Side-chain recognition between a minibinder and FlbD

A lone tyrosine stands on a helix of the flagellar protein FlbD from Bacillales, next to an arginine. Glutamates and aliphatic side chains precede it along the helix, and a largely hydrophobic loop follows it.

Target sequence: MIKVTRLNGKCFHINALYIDTVESLPDTTITFTNNKKIVVLEKEEEMVEAIIQFYRTVNILGFRNDVEEGT

Starting binder, a helical protein of 84 residues: SLERDIKAAKDFASEIKNAINQALKIAKDKKIRKSLKKLFKEVDKYLAEFLSSDKGSEKTKIAFKMIDVRKEINRLALIVLAQQ

Backbone model:
Amino acid sequence: MIKVTRLNGKCFHINALYIDTVESLPDTTITFTNNKKIVVLEKEEEMVEAIIQFYRTVNILGFRNDVEEGT
Amino acid sequence: SLERDIKAAKDFASEIKNAINQALKIAKDKKIRKSLKKLFKEVDKYLAEFLSSDKGSEKTKIAFKMIDVRKEINRLALIVLAQQ
């Protein structure tokens, strides 16, 4: 889940699995896999970072990345 | 911060490659294995492009390509699990 803010200032959560594209037009526009669109206050770069963090926490195979810090 | 973005891209690319390696441990279908190995090479390519790019807008576009690879790995992983 990713927290986003509509232009009216209301916050809500979206499921990043359903995000298809993110474009600056000039405000950040999120297109979902069903072709619905929303406009958000977050910058495109913020959305990229949030989507990356979402996929870093999702592990379909049930495995975890090993932590390399052993000291 | 440019250094933070570089670290995040390297960490993400490493995690994508780890996910591919995990899928390769259990995938038996030769076509799926070939696709996973191709995606591994694409991640290395996209990371190199990300690191060599001077413009933030280009880096953002490359990051979305890496996200697309992660999405394709998820799709392939579901197929692999369904074949178990």

Every statement about binding here rests on a computed assessment of a predicted structure, so neither structures nor outcomes are measured. Each mutant of the binder is compared with the parent, the best design up to that point, which stays the same unless a swap is said to be kept.

1. E15W replaces a glutamate on binder helix 1 with tryptophan. The starting design has no reliable placement on the target, so E15 has no assignable contacts. Predicted binding is weaker. The mutant cannot be placed reliably either, which leaves the cause unexplained.

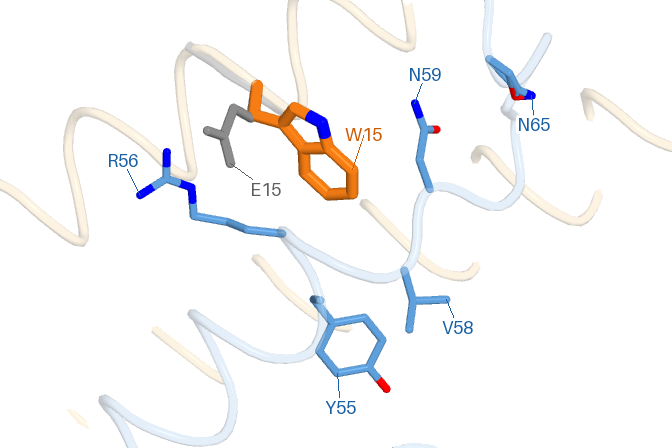
E15W near target Y55, R56 and V58, with the old side chain gray, the new one orange and target residues blue. Dashes in these pictures mark polar contacts in a single prediction; the text goes by what most predictions agree on, which may be fewer bonds.

2. R70F exchanges an arginine on helix 3, likewise without known partners, for phenylalanine. The swap is predicted to be advantageous and is kept. The complex now takes a definite form, with F70 against target Y55 and V58. An aromatic ring probably suits this nonpolar patch better than a charged group does.

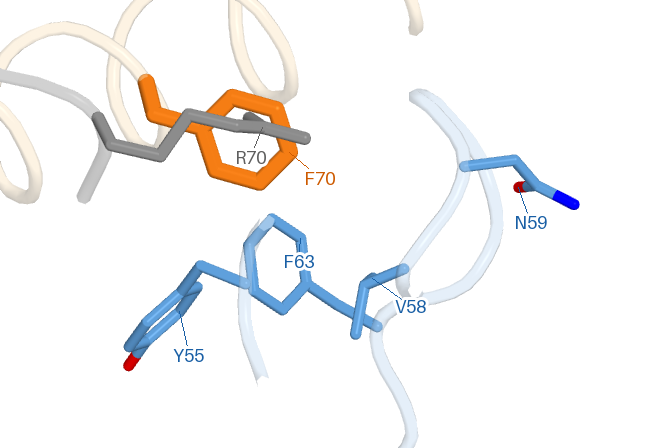
R70F beside target Y55, V58, N59 and F63.

3. F64V shrinks a helix 3 side chain that rests on target I19 and V22. Predicted affinity is far lower, and the binder's position becomes uncertain. Valine is hydrophobic too, but presumably too short to cover the same surface.

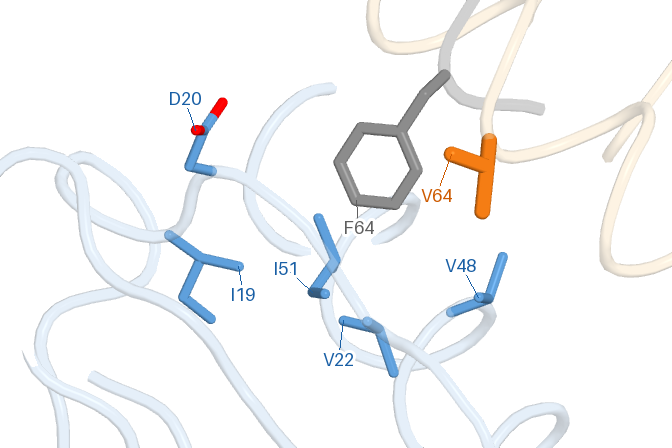
F64V with target I19, V22, V48 and I51.

4. D11S removes a helix 1 aspartate that lies against target R56 and forms a salt bridge with it. This is expected to hurt greatly. No dependable complex remains, suggesting that a small neutral hydroxyl cannot stand in for the charge pair.

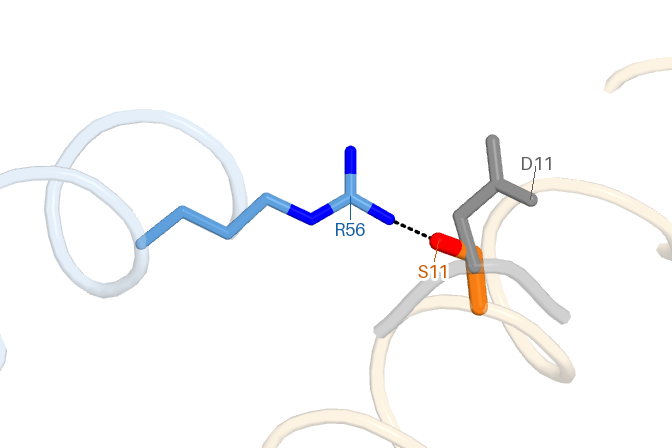
D11S and target R56.

5. G56Y and T60W put two large aromatics on helix 3, where G56 grazes target E44, and T60 hydrogen-bonds to E44 and touches target V48. The pair is predicted to be severely damaging. The binder loses its defined placement, perhaps through crowding or loss of the hydrogen bond, though neither swap is isolated.

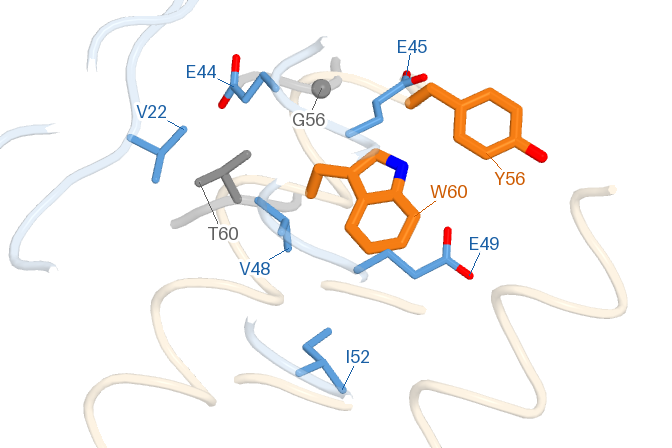
G56Y and T60W near target E44, E45 and V48.

6. A19V enlarges a helix 1 alanine that brushes target I60, while F70L replaces the ring lying on target Y55 and V58. Predicted binding is much weaker. With no trustworthy arrangement to inspect, the cost could come from the branched valine, the missing ring or both.

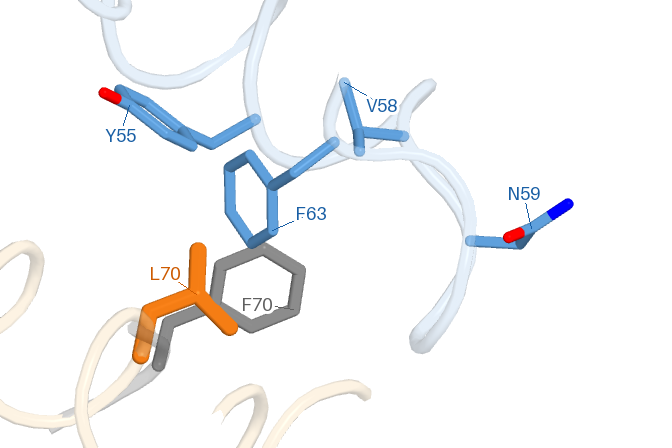
F70L laid onto the parent's pose, beside target Y55 and V58.

7. F64R substitutes arginine for the phenylalanine on target I19 and V22. The swap is predicted to diminish binding sharply, and the docking is again unresolved. Taken with the valine mutant, this suggests that the position needs both bulk and nonpolar character.

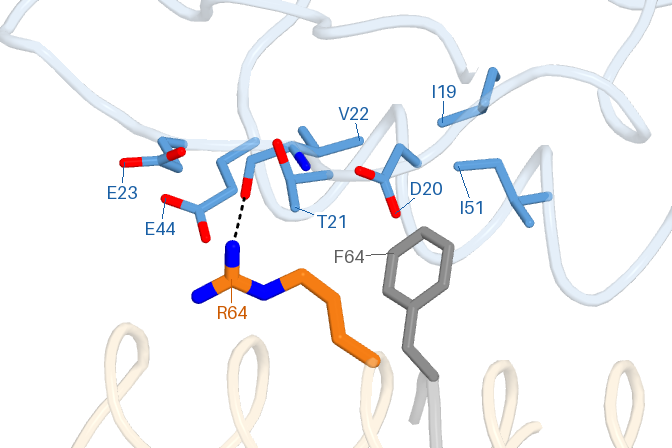
F64R among target I19, D20, V22 and E23.

8. D5L places leucine on helix 1, where an aspartate sits close to the like charge of target E49. Predicted affinity is far higher, and this mutant becomes the parent. L5 nestles against target E45, V48 and E49, and binder R4 gains a salt bridge to E49. The swap likely relieves repulsion while covering the valine and the glutamates' nonpolar stems.

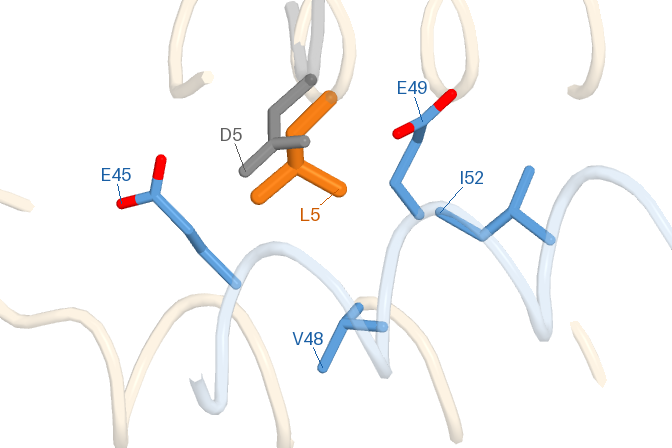
D5L facing target E45, V48, E49 and I52.

9. A23L lengthens a helix 1 alanine in contact with target F63. The swap is predicted to be tolerated, without gain, and is not kept. L23 only skims F63, and binder I26 and A77 lose contact with that ring, so extra bulk apparently buys no better fit.

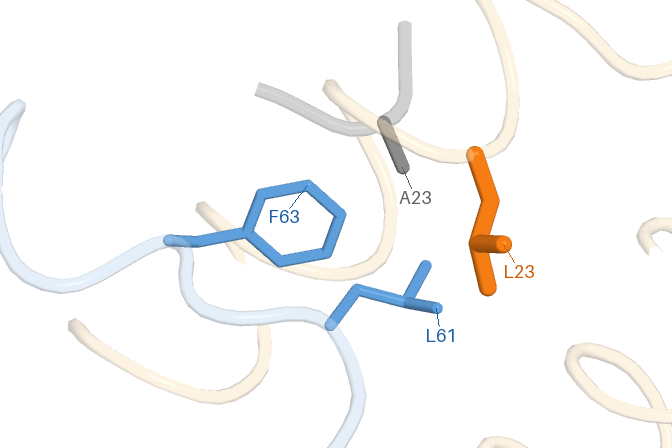
A23L near target L61 and F63.

10. R4F and L5I alter the arginine that touches and pairs with target E49 and the leucine on target E45, V48 and E49. Together they are expected to hurt. F4 hardly reaches E49, while I5 keeps E45 and E49 but misses V48. The lost salt bridge or the poorer packing could be responsible.

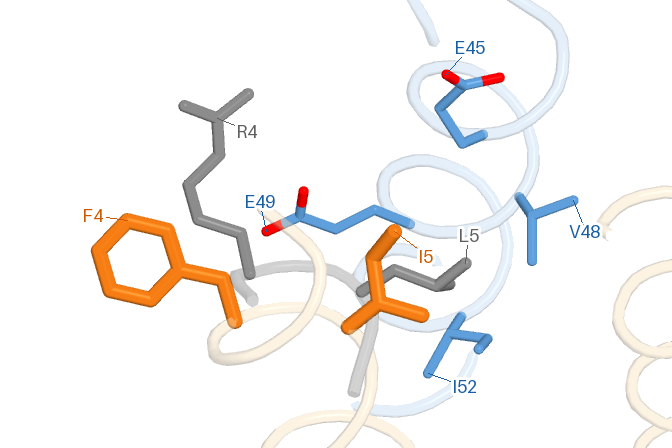
R4F and L5I with target E45, V48 and E49.

11. A19S and G56M change residues that make only glancing contact with target I60 and E44, respectively. The combination is predicted to boost binding, and both swaps pass into the parent. M56 lies across target E44, E45 and V48, S19 brushes target F63, and binder F70 loses target V58. The methionine's added packing is a plausible cause, but its effect is not separated from the serine's.

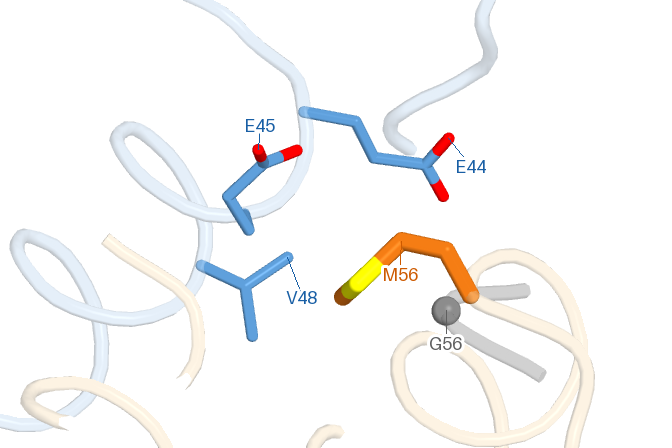
G56M beside target E44, E45 and V48.

12. R4H and L5N replace the salt-bridge partner of target E49 and the leucine covering target E45, V48 and E49. Predicted affinity is lower. H4 leans on E49, and N5 touches E45 and hydrogen-bonds to the backbone of E45 and E49. Binder L78 also leaves target L61. The new polar bonds seem not to repay the lost charge pair and nonpolar contacts.

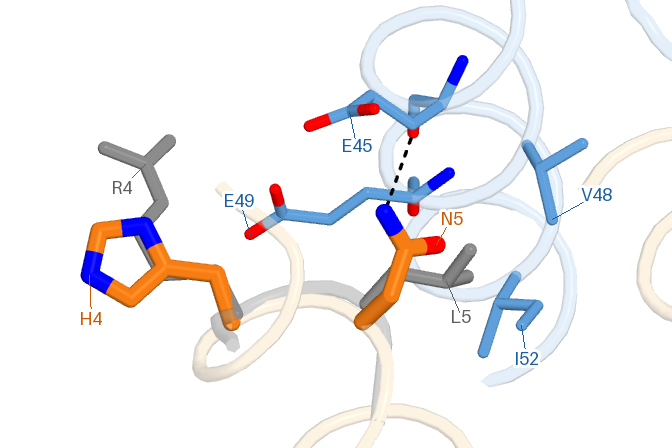
R4H and L5N near target E45, V48 and E49.

13. R4N exchanges the arginine paired with target E49, and K71L a helix 3 lysine lying along target Y55. Predicted binding is essentially unchanged, and the parent stands. Both new side chains make only faint contact with those partners, which suggests that neither original interaction is indispensable.

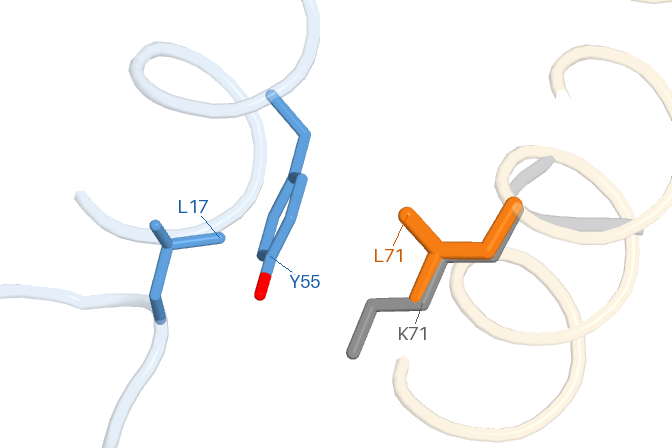
K71L with target L17 and Y55.

14. L5N, now alone, puts an amide in place of the leucine on target E45, V48 and E49. It is predicted to be damaging. N5 contacts E45 and hydrogen-bonds to its backbone but no longer covers V48 or E49, although binder A8 gains target I52. Since the two side chains are similar in size, leucine's nonpolar surface is probably what matters.

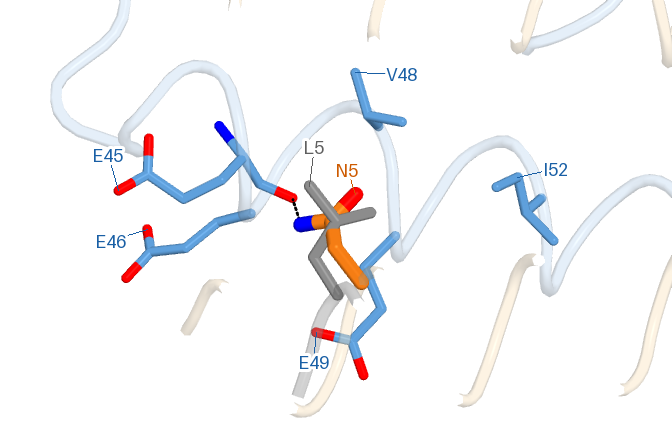
L5N facing target E45, V48, E49 and I52.

15. E15Q neutralizes a glutamate that, in this parent, forms a salt bridge with target R56. Predicted affinity holds level, and the swap is not carried forward. Q15 rests on R56 and hydrogen-bonds to its side chain and backbone, while binder A23 and L78 lose target F63 and L61, respectively. Hydrogen bonding appears able to replace the charge here.

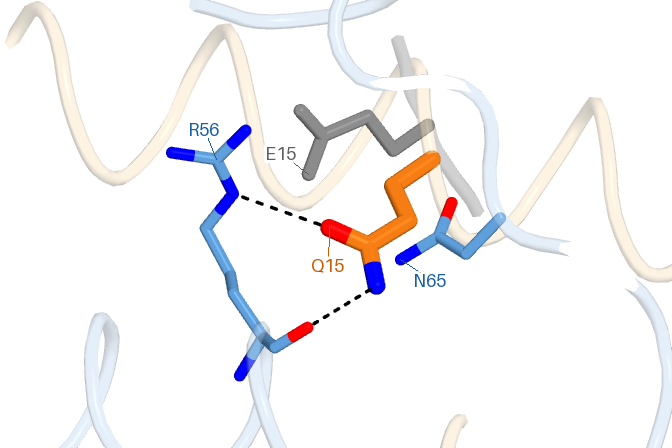
E15Q with target R56 and N65.

16. L5K and F12E introduce charges where leucine meets target E45, V48 and E49 and a helix 1 phenylalanine meets target I52, Y55 and R56. Binding is predicted to be far weaker, and no credible complex forms. Lysine might complement the glutamates, but stripping hydrophobic cover from both patches likely outweighs that. Each swap's share is unknown.

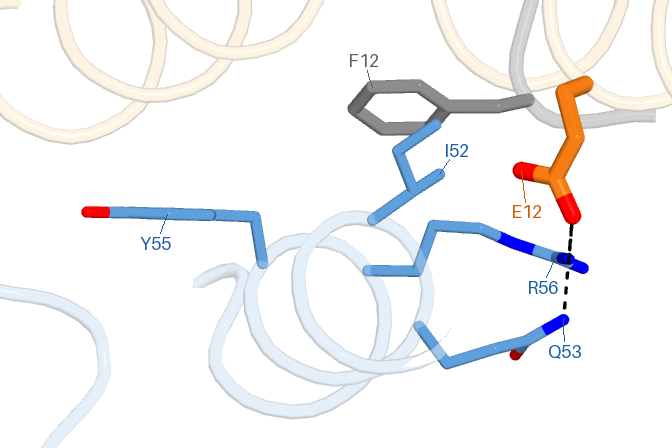
F12E among target I52, Q53, Y55 and R56.

17. I26V trims a helix 1 residue at the fringe of target F63, and F70L replaces the ring on target Y55. The pair is predicted to be tolerated, and the parent is retained. V26 settles against F63, and L70 still covers Y55. Leucine can thus apparently serve at position 70, which casts suspicion on A19V in mutant 6, although the parents and accompanying swaps differ.

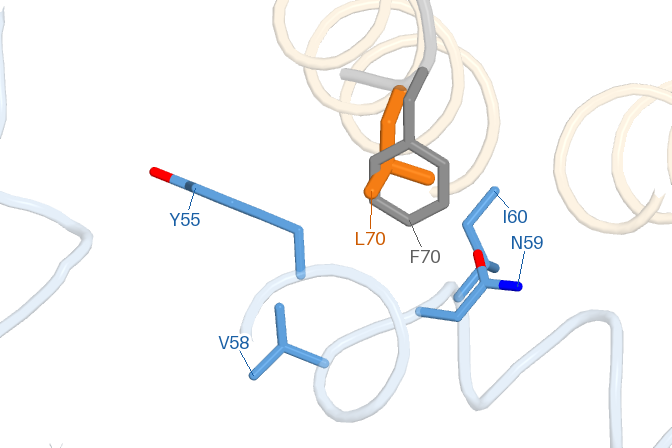
F70L beside target Y55, V58 and I60.

The best design overall is mutant 11, which carries D5L, A19S, G56M and R70F. Its interface is modelled with confidence, and its predicted binding is far stronger than that of the start.

Final sequence: SLERLIKAAKDFASEIKNSINQALKIAKDKKIRKSLKKLFKEVDKYLAEFLSSDKMSEKTKIAFKMIDVFKEINRLALIVLAQQ

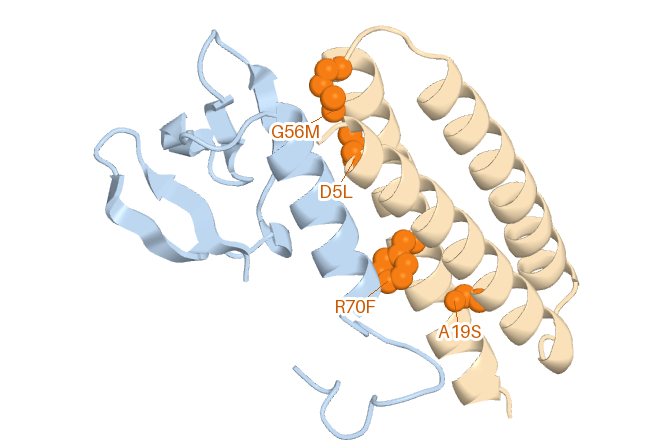
The final complex, with the target pale blue, the binder pale orange and side chains that differ from the start as orange spheres.

The predictions favor a binder that presents mostly nonpolar side chains from helices 1 and 3. Around target V48 and its flanking glutamates, they prefer leucine at binder position 5 to aspartate or asparagine. Binder M56 and the hydrogen-bonding T60 share this patch, though the evidence for them comes from paired swaps. Target I19 and V22 call for a large hydrophobe such as binder F64. Target Y55 is covered by binder F12, I67 and a nonpolar residue at position 70, where phenylalanine serves and leucine can in at least one setting. Target R56 favors aspartate at binder position 11 and accepts glutamate or glutamine at 15.

Binder positions 4 and 71, and positions 23 and 26 near the target loop, appear more forgiving. The changes to avoid, as predicted, are shrinking or charging binder F64, exchanging D11 for serine, charging positions 5 and 12 together, and placing large aromatics at both 56 and 60.